**Supplementary Note: Sequential substitutions in a 94-residue minibinder against a CoA-binding protein**

The target is a CoA-binding protein from the Bacteroidota/Chlorobiota group; the sequence shown may be one domain of it.

Target sequence: MTTEDVLNNYKKIAVLGFSQNPVRPSNHITIYLQKVGYTVYGVNPGLAGREVDGIKCYGSLSEIKDEVDIVNVFRNARYLPEIIDEVLSLPYKPKVIWTQLEVVNADAKARAIAAGIDYVEDKCIYVEHKLNPNVKK

Starting binder, the first template: DEELEIYVYRVRLRKNGEEIVYPVLIEKTRNLKTGKVTLEITLIPSPNKGDWKMFIVTKTVSGDGDIDIDALMELIRNVLDVEVISIELREVRR

Structure prediction before any mutation:
């Protein structure tokens, strides 16, 4: 799928590595995604059960009661093997894993694709949303 | 009515011996009635860089609003207090 297809087709975004610190990209970008109409879920073990700037936060992906469409990864690439493990352990299959800039691991990507999950790698969701004239703003 | 162009650069920086890549998004908006050009410059660190912060800088420019690479490097150098190793245009959407 293209990034346009992903951003137009899917609405529920889990942000792995969400931060309460407003200078962090994962805070600013998550607020932007909510503003432009996405349903966002902040995932950070230290924020479990909290709400930050209207964003409900969870300790892990599995604690989210909804089936999320996009797993947006703002965590260091060294965590990708564990993140793929967690995604594959869910009782449902997310539609897309979307990793931010420099969050790359070829084996992790291959594992997700082999499980039938679409994969956007090494792209900033904020930049892609702004770049695309055909995505609702 | 407005005309929008978007530029994405990848910038390699060094600070305190640490080398990082810093994406820079430039949104160039031209007001078609007034001819006013605004550049919104967004500096977005990768999630691999724990201490680095996101910055947004807005400039109003005259003329075509062509992006002066030397001026952009100076802006980045001053905003982040870094050495700029290289800058590469990665994507343009018109």
């Amino acid at each position: 799928m293209t990034t346009e297809d992903v951003l137009n087709n899917y609405k529920k975004i889990a942000v792995l590595g969400f931060s309460q610190n407003p200078v962090r990209p994962s805070n600013h970008i998550t607020i932007y995604l909510q503003k432009v109409g996405y349903t966002v879920y902040g995932v950070n073990p230290g924020l479990a059960g909290r709400e930050v700037d209207g964003i409900k936060c969870y300790g892990s992906l599995s604690e989210i009661k909804d089936e999320v469409d996009i797993v947006n990864v703002f965590r260091n690439a060294r965590y990708l093997p564990e993140i793929i493990d967690e995604v594959l352990s869910l009782p449902y299959k997310p539609k897309v894993i979307w990793t931010q800039l420099e969050v790359v691991n070829a084996d992790a990507k291959a594992r997700a694709i082999a499980a039938g999950i679409d994969y956007v790698e090494d792209k900033c969701i904020y930049v892609e949303h702004k770049l695309n004239p055909n995505v609702k703003k | 009515d407005e005309e929008l162009e978007i530029y994405v650069y990848r910038v390699r920086l060094r600070k305190n011996g640490e080398e990082i890549v810093y994406p820079v998004l430039i949104e160039k908006t031209r007001n078609l009635k007034t001819g006013k050009v605004t550049l919104e410059i967004t500096l977005i660190p990768s999630p691999n860089k724990g201490d680095w912060k996101m910055f947004i800088v807005t400039k109003t420019v005259s003329g075509d609003g062509d992006i002066d690479i030397d001026a952009l490097m100076e802006l980045i150098r001053n905003v982040l207090d870094v050495e700029v190793i290289s800058i590469e245009l990665r994507e343009v959407r018109r």

Every structure and every binding outcome described here is computed by structure prediction; none has been measured.

1. Leu25Glu + Pro45Val. This double substitution is predicted to diminish affinity, and by a large margin. In the template, Leu25 lies on the binder's second strand and rests against target residues Tyr126 and Lys130, while Pro45, at the end of the third strand, touches target Pro25. With both changes made, the model no longer places the binder dependably, so no replacement contacts can be read. One likely factor is the burden of putting a charged carboxylate where a greasy side chain had met the ring of Tyr126, although the pair does not show how much Pro45Val contributes. The template is unchanged.

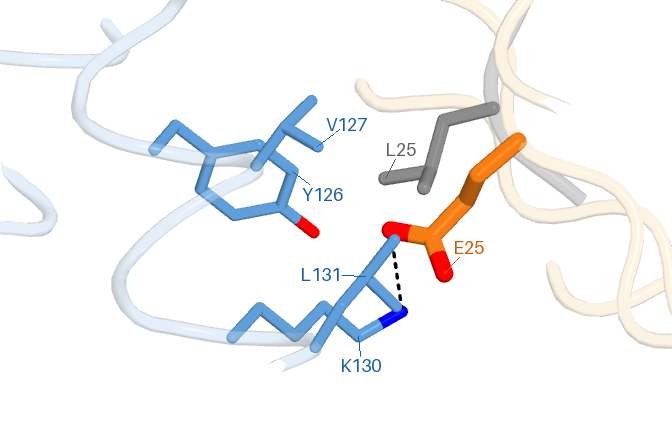
Close-up of Leu25Glu with target residues Tyr126, Val127, Lys130 and Leu131; the old side chain is gray, the new one orange and the target's residues blue. Only one of the repeated predictions is pictured each time, with dashes for its possible hydrogen bonds; a bond that most other predictions lack is treated as absent in the text.

2. Glu91Leu. For the binder in complex with the target, this variant is predicted to be an affinity-reducing change. Residue 91 sits on the fifth strand, at the edge of the interface, where the template's Glu91 lies against target Leu131. A nonpolar side chain might be expected to suit a leucine neighbor better than a carboxylate does, yet the modelled Leu91 keeps no lasting contact with the target. The lost contact is consistent with the poorer prediction, but polarity alone does not explain it. Glu91 stays in the template.

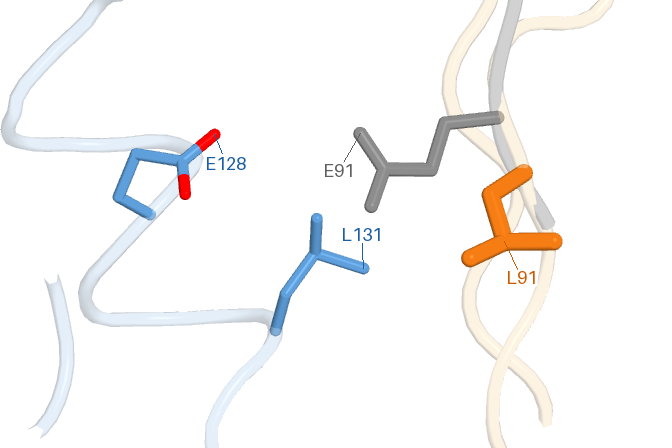
Close-up of Glu91Leu with target residues Glu128 and Leu131.

3. Lys49Arg. The variant's binding to the target is predicted to parallel that of the template. Lys49 belongs to the loop after the third strand and makes only marginal contact with target Glu102. Arginine keeps the positive charge and, in the model, forms a salt bridge with that glutamate. The added ion pair brings no predicted gain, perhaps because a lysine in the same place already offers Glu102 a favorable charge. The substitution is not carried forward, and Lys49 is retained.

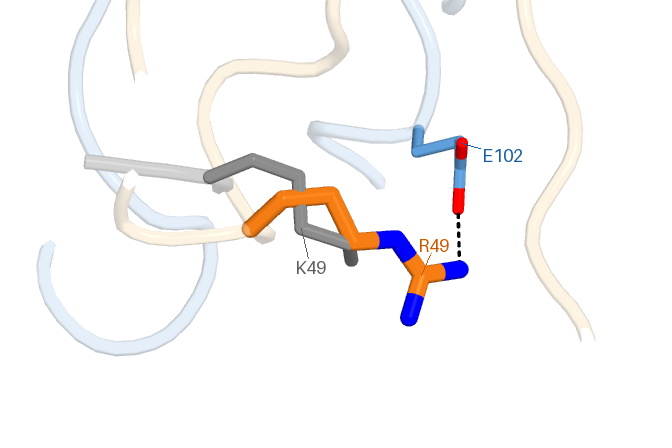
Close-up of Lys49Arg with target residue Glu102.

4. Asp51Ser. Following this substitution, the target is predicted to be bound worse than by the template. Asp51 is another residue of the same loop, and its contact with target Arg24 is slight. Ser51 has an equally slight contact, so the count of neighbors hardly changes, but the negative charge facing an arginine is gone. Losing that attraction is a plausible reason for the decline. The model also brings the binder's Arg93 near target Lys137, a pairing of like charges that would not help. Asp51 is retained.

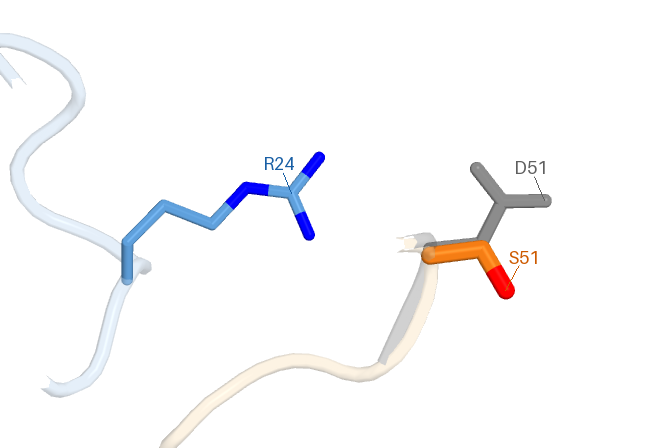
Close-up of Asp51Ser with target residue Arg24.

5. Pro45Arg. Within the binder, this change is predicted to decrease affinity for the target. Pro45 touches target Pro25 in the template, a small nonpolar meeting at the end of the third strand. Arg45 finds no stable partner, and the whole binder shifts in the model. Leu4 now meets Lys130 and Leu131 of the target, and Ile6 reaches Val127, but Val8 loses Leu131, Leu25 loses Tyr126 and Glu27 loses Lys130. A long, charged side chain is probably a poor replacement for a compact nonpolar one beside Pro25. The template keeps Pro45.

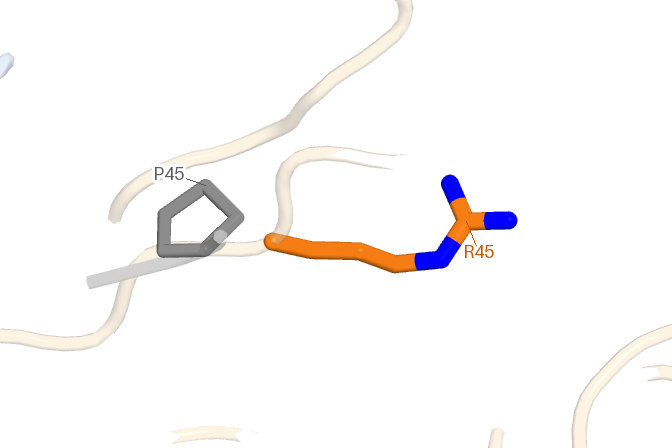
Close-up of Pro45Arg, with the old binder laid onto the new pose; no target residue is close enough to be drawn.

6. Leu25Asp. This substitution seems, by prediction, to diminish affinity greatly. It tests position 25 alone, where the template's leucine contacts target Tyr126 and Lys130. The model gives no reliable placement for the variant, so the fate of those contacts cannot be followed. Aspartate is shorter than leucine and carries a negative charge; it could attract Lys130, but it cannot supply the nonpolar surface that leucine offers Tyr126. That loss is the likelier reason for the result. Leu25 stays.

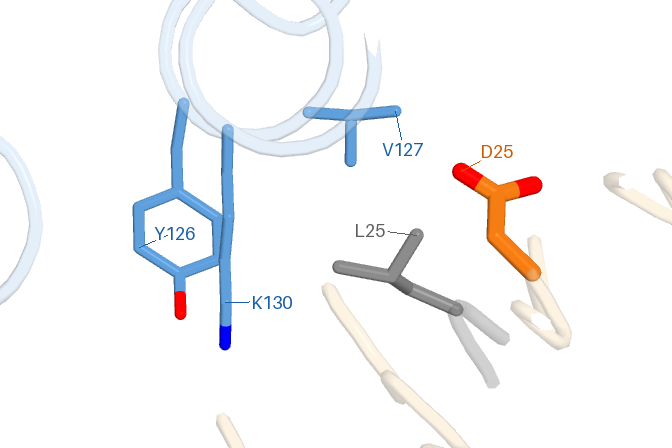
Close-up of Leu25Asp with target residues Tyr126, Val127 and Lys130.

7. Leu25Ala. For the binder in complex with the target, this variant is predicted to be a strongly affinity-reducing change. The same second-strand position is now given a side chain that is nonpolar but small. Leu25 had covered parts of Tyr126 and Lys130; for Ala25 the model again offers no trustworthy pose. Since alanine brings no charge, the result suggests that the size of the leucine matters here as well as its nonpolar character. The template still carries Leu25.

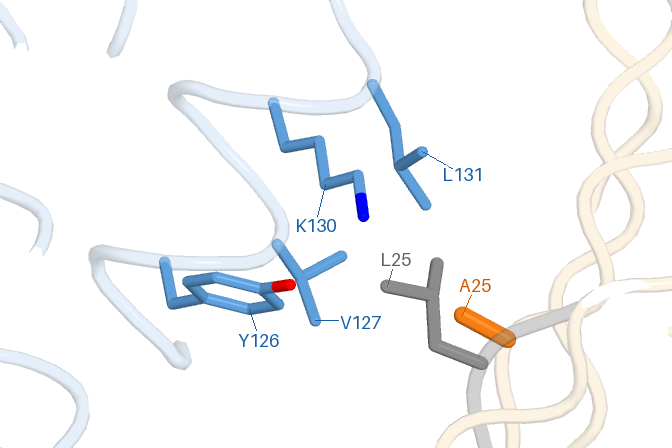
Close-up of Leu25Ala with target residues Tyr126, Val127, Lys130 and Leu131.

8. Ile6Leu. The variant's binding to the target is predicted to underperform that of the template. Ile6, on the first strand, contacts both Lys130 and Leu131 of the target. Leu6 keeps Leu131 but loses Lys130. Elsewhere, the binder's Val21 gains contact with target Glu102, while the hydrogen bond from Ser46 to that same glutamate disappears. Leucine and isoleucine are equally nonpolar and similar in size, so the difference probably lies in the shape of the side chain. Ile6 is retained.

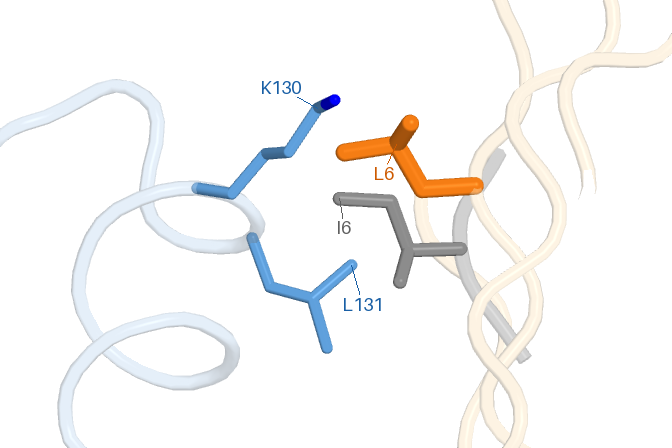
Close-up of Ile6Leu with target residues Lys130 and Leu131.

9. Glu27Thr + Lys53Glu. Following these two substitutions, the target is predicted to be bound far worse than by the template. Glu27, on the second strand, forms a salt bridge with target Lys130, and Lys53, in the loop before the fourth strand, lies against target Val23. The variant has no dependable modelled pose, so neither new side chain can be assigned a contact. Threonine has no charge with which to pair with Lys130, which may account for part of the loss; the share due to Lys53Glu cannot be separated. Both original residues stay.

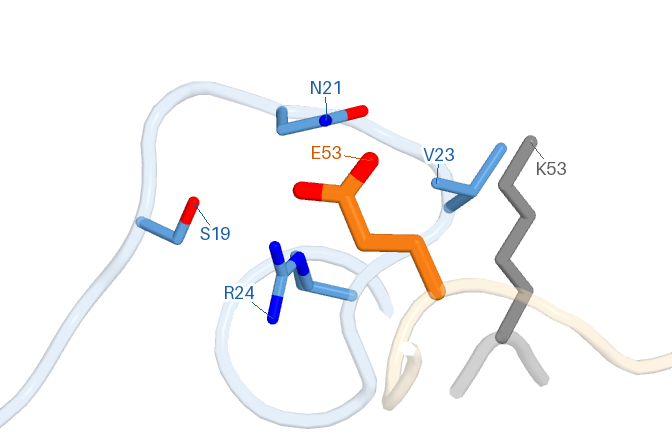
Close-up of Lys53Glu, with the variant laid onto the earlier design's pose, and target residues Ser19, Asn21, Val23 and Arg24.

10. Pro45Leu + Met54Phe. Within the binder, this pair of changes is predicted to decrease affinity for the target. In the template, Pro45 touches target Pro25, and Met54 lies against Pro25 and His28 while its backbone hydrogen-bonds to the backbone of Val23. The model puts the variant in a different pose, in which neither Leu45 nor Phe54 holds a stable contact with the target. Both new side chains are nonpolar, so loss of greasy character is not the explanation; their different size and shape may be. The two effects cannot be told apart, and the template is unchanged.

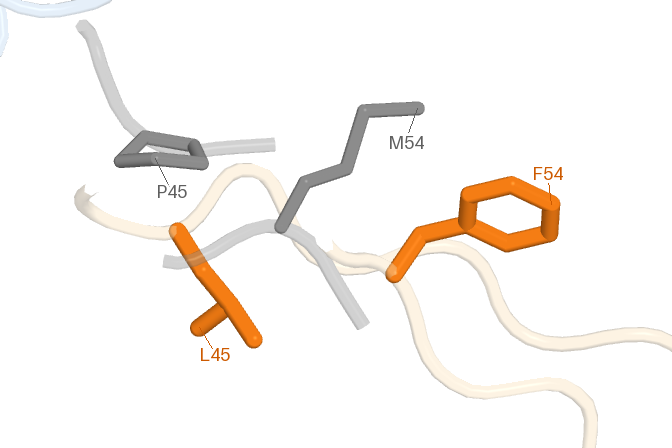
Close-up of Met54Phe and Pro45Leu, with the old binder laid onto the new pose; no target residue is close enough to be drawn.

11. Glu27Gln + Asp51Glu. This combination is predicted to diminish affinity severely. Glu27 pairs with target Lys130 in the template, and Asp51 sits at the margin of the interface near target Arg24. No confident arrangement emerges from the model for the variant. Glutamine is close to glutamate in size but has no charge, so loss of the ion pair with Lys130 is a reasonable suspect. Asp51Glu keeps its negative charge but lengthens the side chain, and its part in the outcome is unresolved. Glu27 and Asp51 are retained.

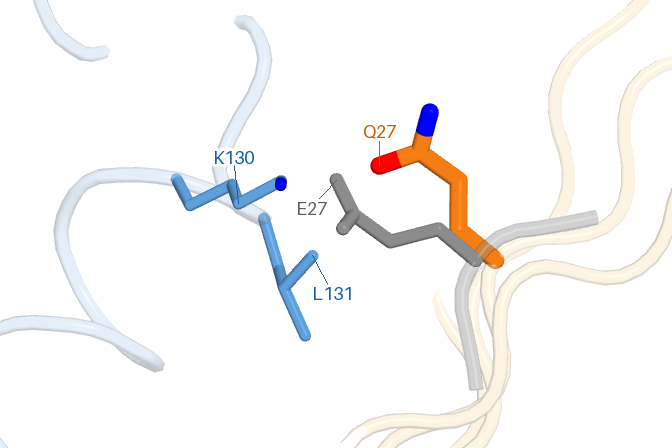
Close-up of Glu27Gln with target residues Lys130 and Leu131.

12. Glu40Gln + Asn48Leu. For the binder in complex with the target, this variant is predicted to be an affinity-reducing change. Glu40, on the third strand, has no stable target contact before or after the substitution. Asn48, in the following loop, touches target Asn76 and Glu102, and its side chain hydrogen-bonds to the backbone of Ala77 and Glu102. Leu48 still touches Asn76 and Glu102 but makes neither hydrogen bond. Leucine's inability to replace those polar interactions probably contributes, though Glu40Gln is not tested separately. The template keeps Glu40 and Asn48.

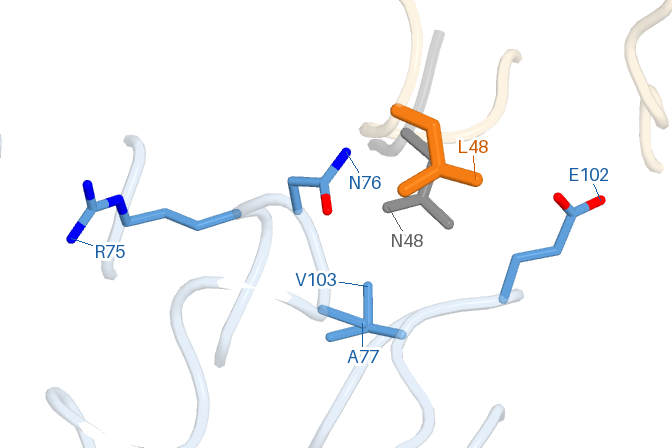
Close-up of Asn48Leu with target residues Arg75, Asn76, Ala77, Glu102 and Val103.

13. Arg10Glu + Arg93Phe. The variant's binding to the target is predicted to fall far below that of the template. Arg10, on the first strand, lies at the fringe of the interface near target Leu101 and Asp122; Arg93, on the fifth strand, rests against target Leu131. The model yields no reliable pose for the pair. Glu10 would place a negative charge in the neighborhood of Asp122, and repulsion between them may be part of the problem. What Arg93Phe does by itself is not shown. Both arginines stay.

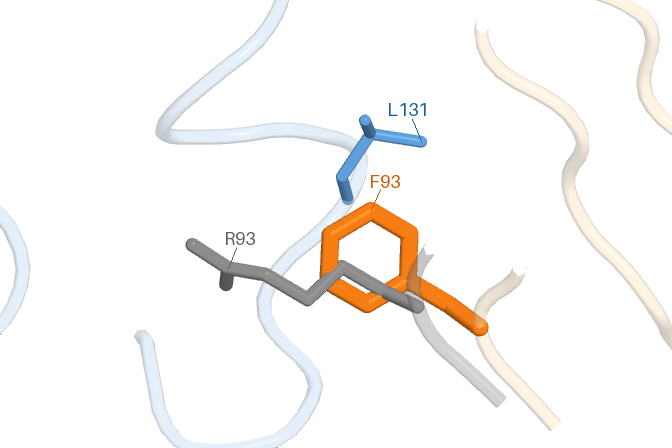
Close-up of Arg93Phe with target residue Leu131.

14. Glu91Ile. Following this substitution, the target is predicted to be bound better than by the template. On the fifth strand, Glu91 and its replacement both contact target Leu131, so the list of contacts is unchanged. What differs is the chemistry: isoleucine meets Leu131 with a nonpolar surface rather than a charged group. Unlike Leu91 in the second variant, Ile91 holds this contact in the model, which suggests that side-chain shape matters alongside nonpolar character. Glu91Ile is carried forward, and the template now contains Ile91.

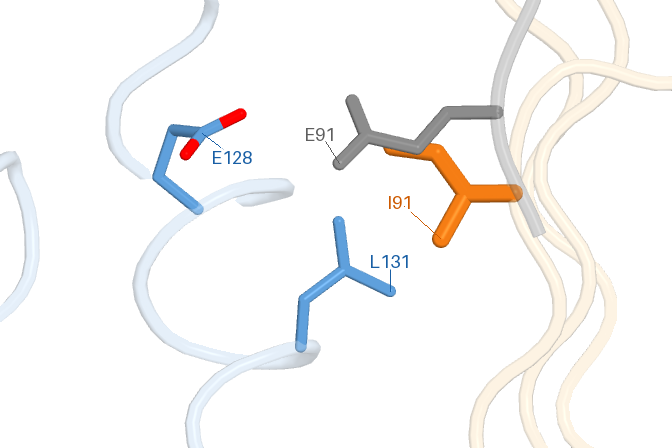
Close-up of Glu91Ile with target residues Glu128 and Leu131.

15. Ala71Glu. Within the binder, this change is predicted to decrease affinity for the target. Ala71 lies on the helix and has no stable contact with the target, and Glu71 has none either. The contacts therefore do not explain the decline. An effect within the binder itself is possible, but nothing in the modelled interface establishes it. The template keeps Ala71 together with Ile91.

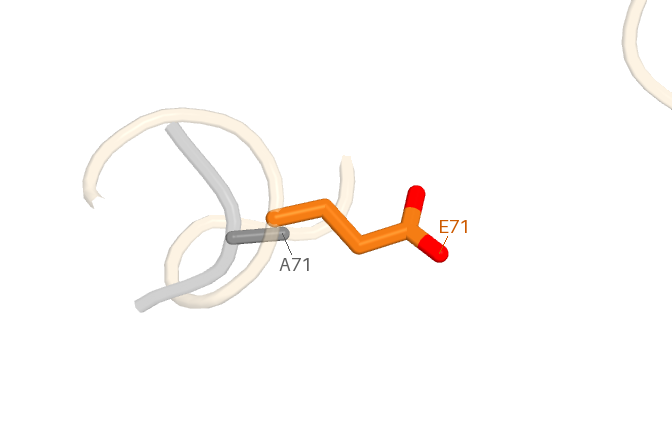
Close-up of Ala71Glu; no target residue is close enough to be drawn.

16. Pro23Ala + Ile26Val. This double substitution is predicted to enhance affinity by a large margin. Both positions are on the second strand. Pro23 lies against target Leu101, whereas Ala23 only grazes Leu101 and Val127; residue 26 has no stable target contact in either form. The gains appear elsewhere: Arg10 forms a salt bridge with target Asp122, Val21 meets Glu102, and the backbone of Asn48 hydrogen-bonds to Asn76. The added interactions, notably the pairing of opposite charges, may outweigh the contact given up at position 23. The two substitutions are not separated, so neither can be credited alone. Both are carried forward, joining Ile91 in the template.

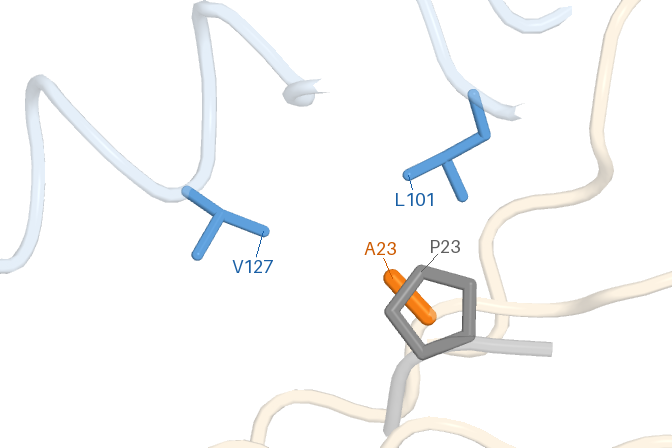
Close-up of Pro23Ala with target residues Leu101 and Val127.

17. Val8Met + Arg10Leu. For the binder in complex with the target, this variant is predicted to be an affinity-reducing change. Both residues are on the first strand. Val8 contacts target Val127 and Leu131, and Met8 keeps only Val127. Arg10 pairs with Asp122 in the current template, while Leu10 turns to Leu101 instead. Leu25 also gains Val127 and Leu131 but loses Lys130. The uncharged Leu10 cannot maintain the salt bridge, a likely contributor, although the effect of Val8Met is not isolated. Val8 and Arg10 are retained.

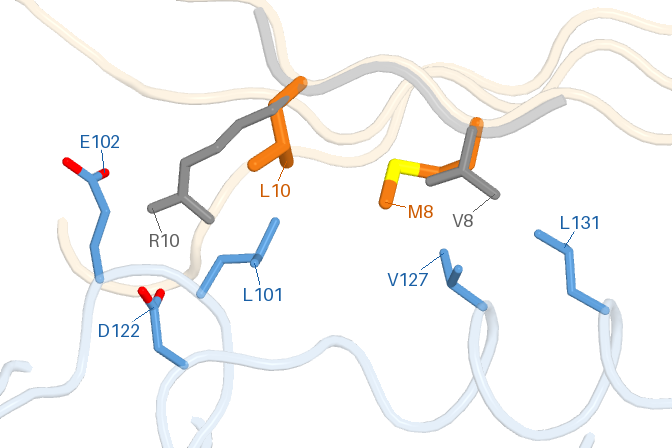
Close-up of Val8Met and Arg10Leu with target residues Leu101, Glu102, Asp122, Val127 and Leu131.

18. Lys53Ile. The variant's binding to the target is predicted to parallel that of the template. Lys53, in the loop before the fourth strand, lies against target Val23, and Ile53 does the same. The positive charge therefore seems unnecessary here, probably because the nonpolar part of either side chain can meet the valine. The substitution is not carried forward, and Lys53 stays.

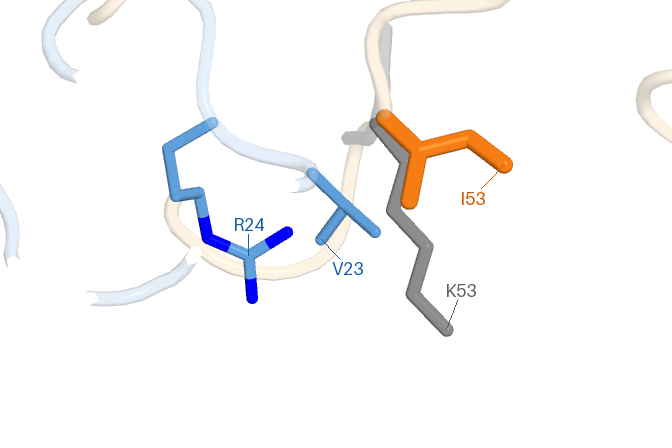
Close-up of Lys53Ile with target residues Val23 and Arg24.

The best design overall is the template established by the sixteenth variant. It differs from the starting binder by Pro23Ala, Ile26Val and Glu91Ile, and its predicted affinity is far better than that of the start.

Final binder: DEELEIYVYRVRLRKNGEEIVYAVLVEKTRNLKTGKVTLEITLIPSPNKGDWKMFIVTKTVSGDGDIDIDALMELIRNVLDVEVISIELRIVRR

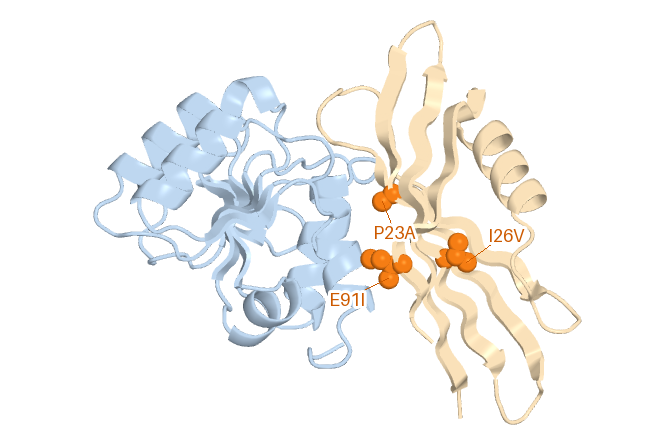
The whole final complex, with the target pale blue, the binder pale orange and the side chains that differ from the start shown as orange spheres.

What this target wants from a binder, as far as the predictions show, is a nonpolar strand surface with well-placed charges around it. The center of that surface faces target Tyr126, Val127, Lys130 and Leu131. Position 25 favors leucine: aspartate and alanine each fail badly alone, and glutamate does so in a pair. Isoleucine is preferred to leucine at position 6, and at position 91 isoleucine is favored over both glutamate and leucine. Valine at position 8 is the safer choice, though methionine was tried only alongside another change.

Charge matters at the borders. Glu27 matches Lys130, and both variants lacking it fare much worse, each with a second substitution present. Arg10 suits Asp122; glutamate and leucine there both accompany losses, again in pairs. Asp51 is best left near Arg24, since serine alone weakens the prediction.

In the loops, Asn48 offers hydrogen bonds that leucine cannot, though that comparison also carries a second change. Pro45 is best kept beside Pro25: arginine alone is unfavorable, and valine and leucine appear only in losing pairs. Position 49 accepts lysine or arginine, and position 53 accepts lysine or isoleucine, while glutamate at 53 is doubtful because it was tested only in a pair.

The predictions thus favor keeping the nonpolar strand residues bulky and well shaped, matching charges at the rim, and avoiding acidic or undersized side chains at position 25. They also advise caution away from the interface, where Ala71Glu is unfavorable without any contact to explain it.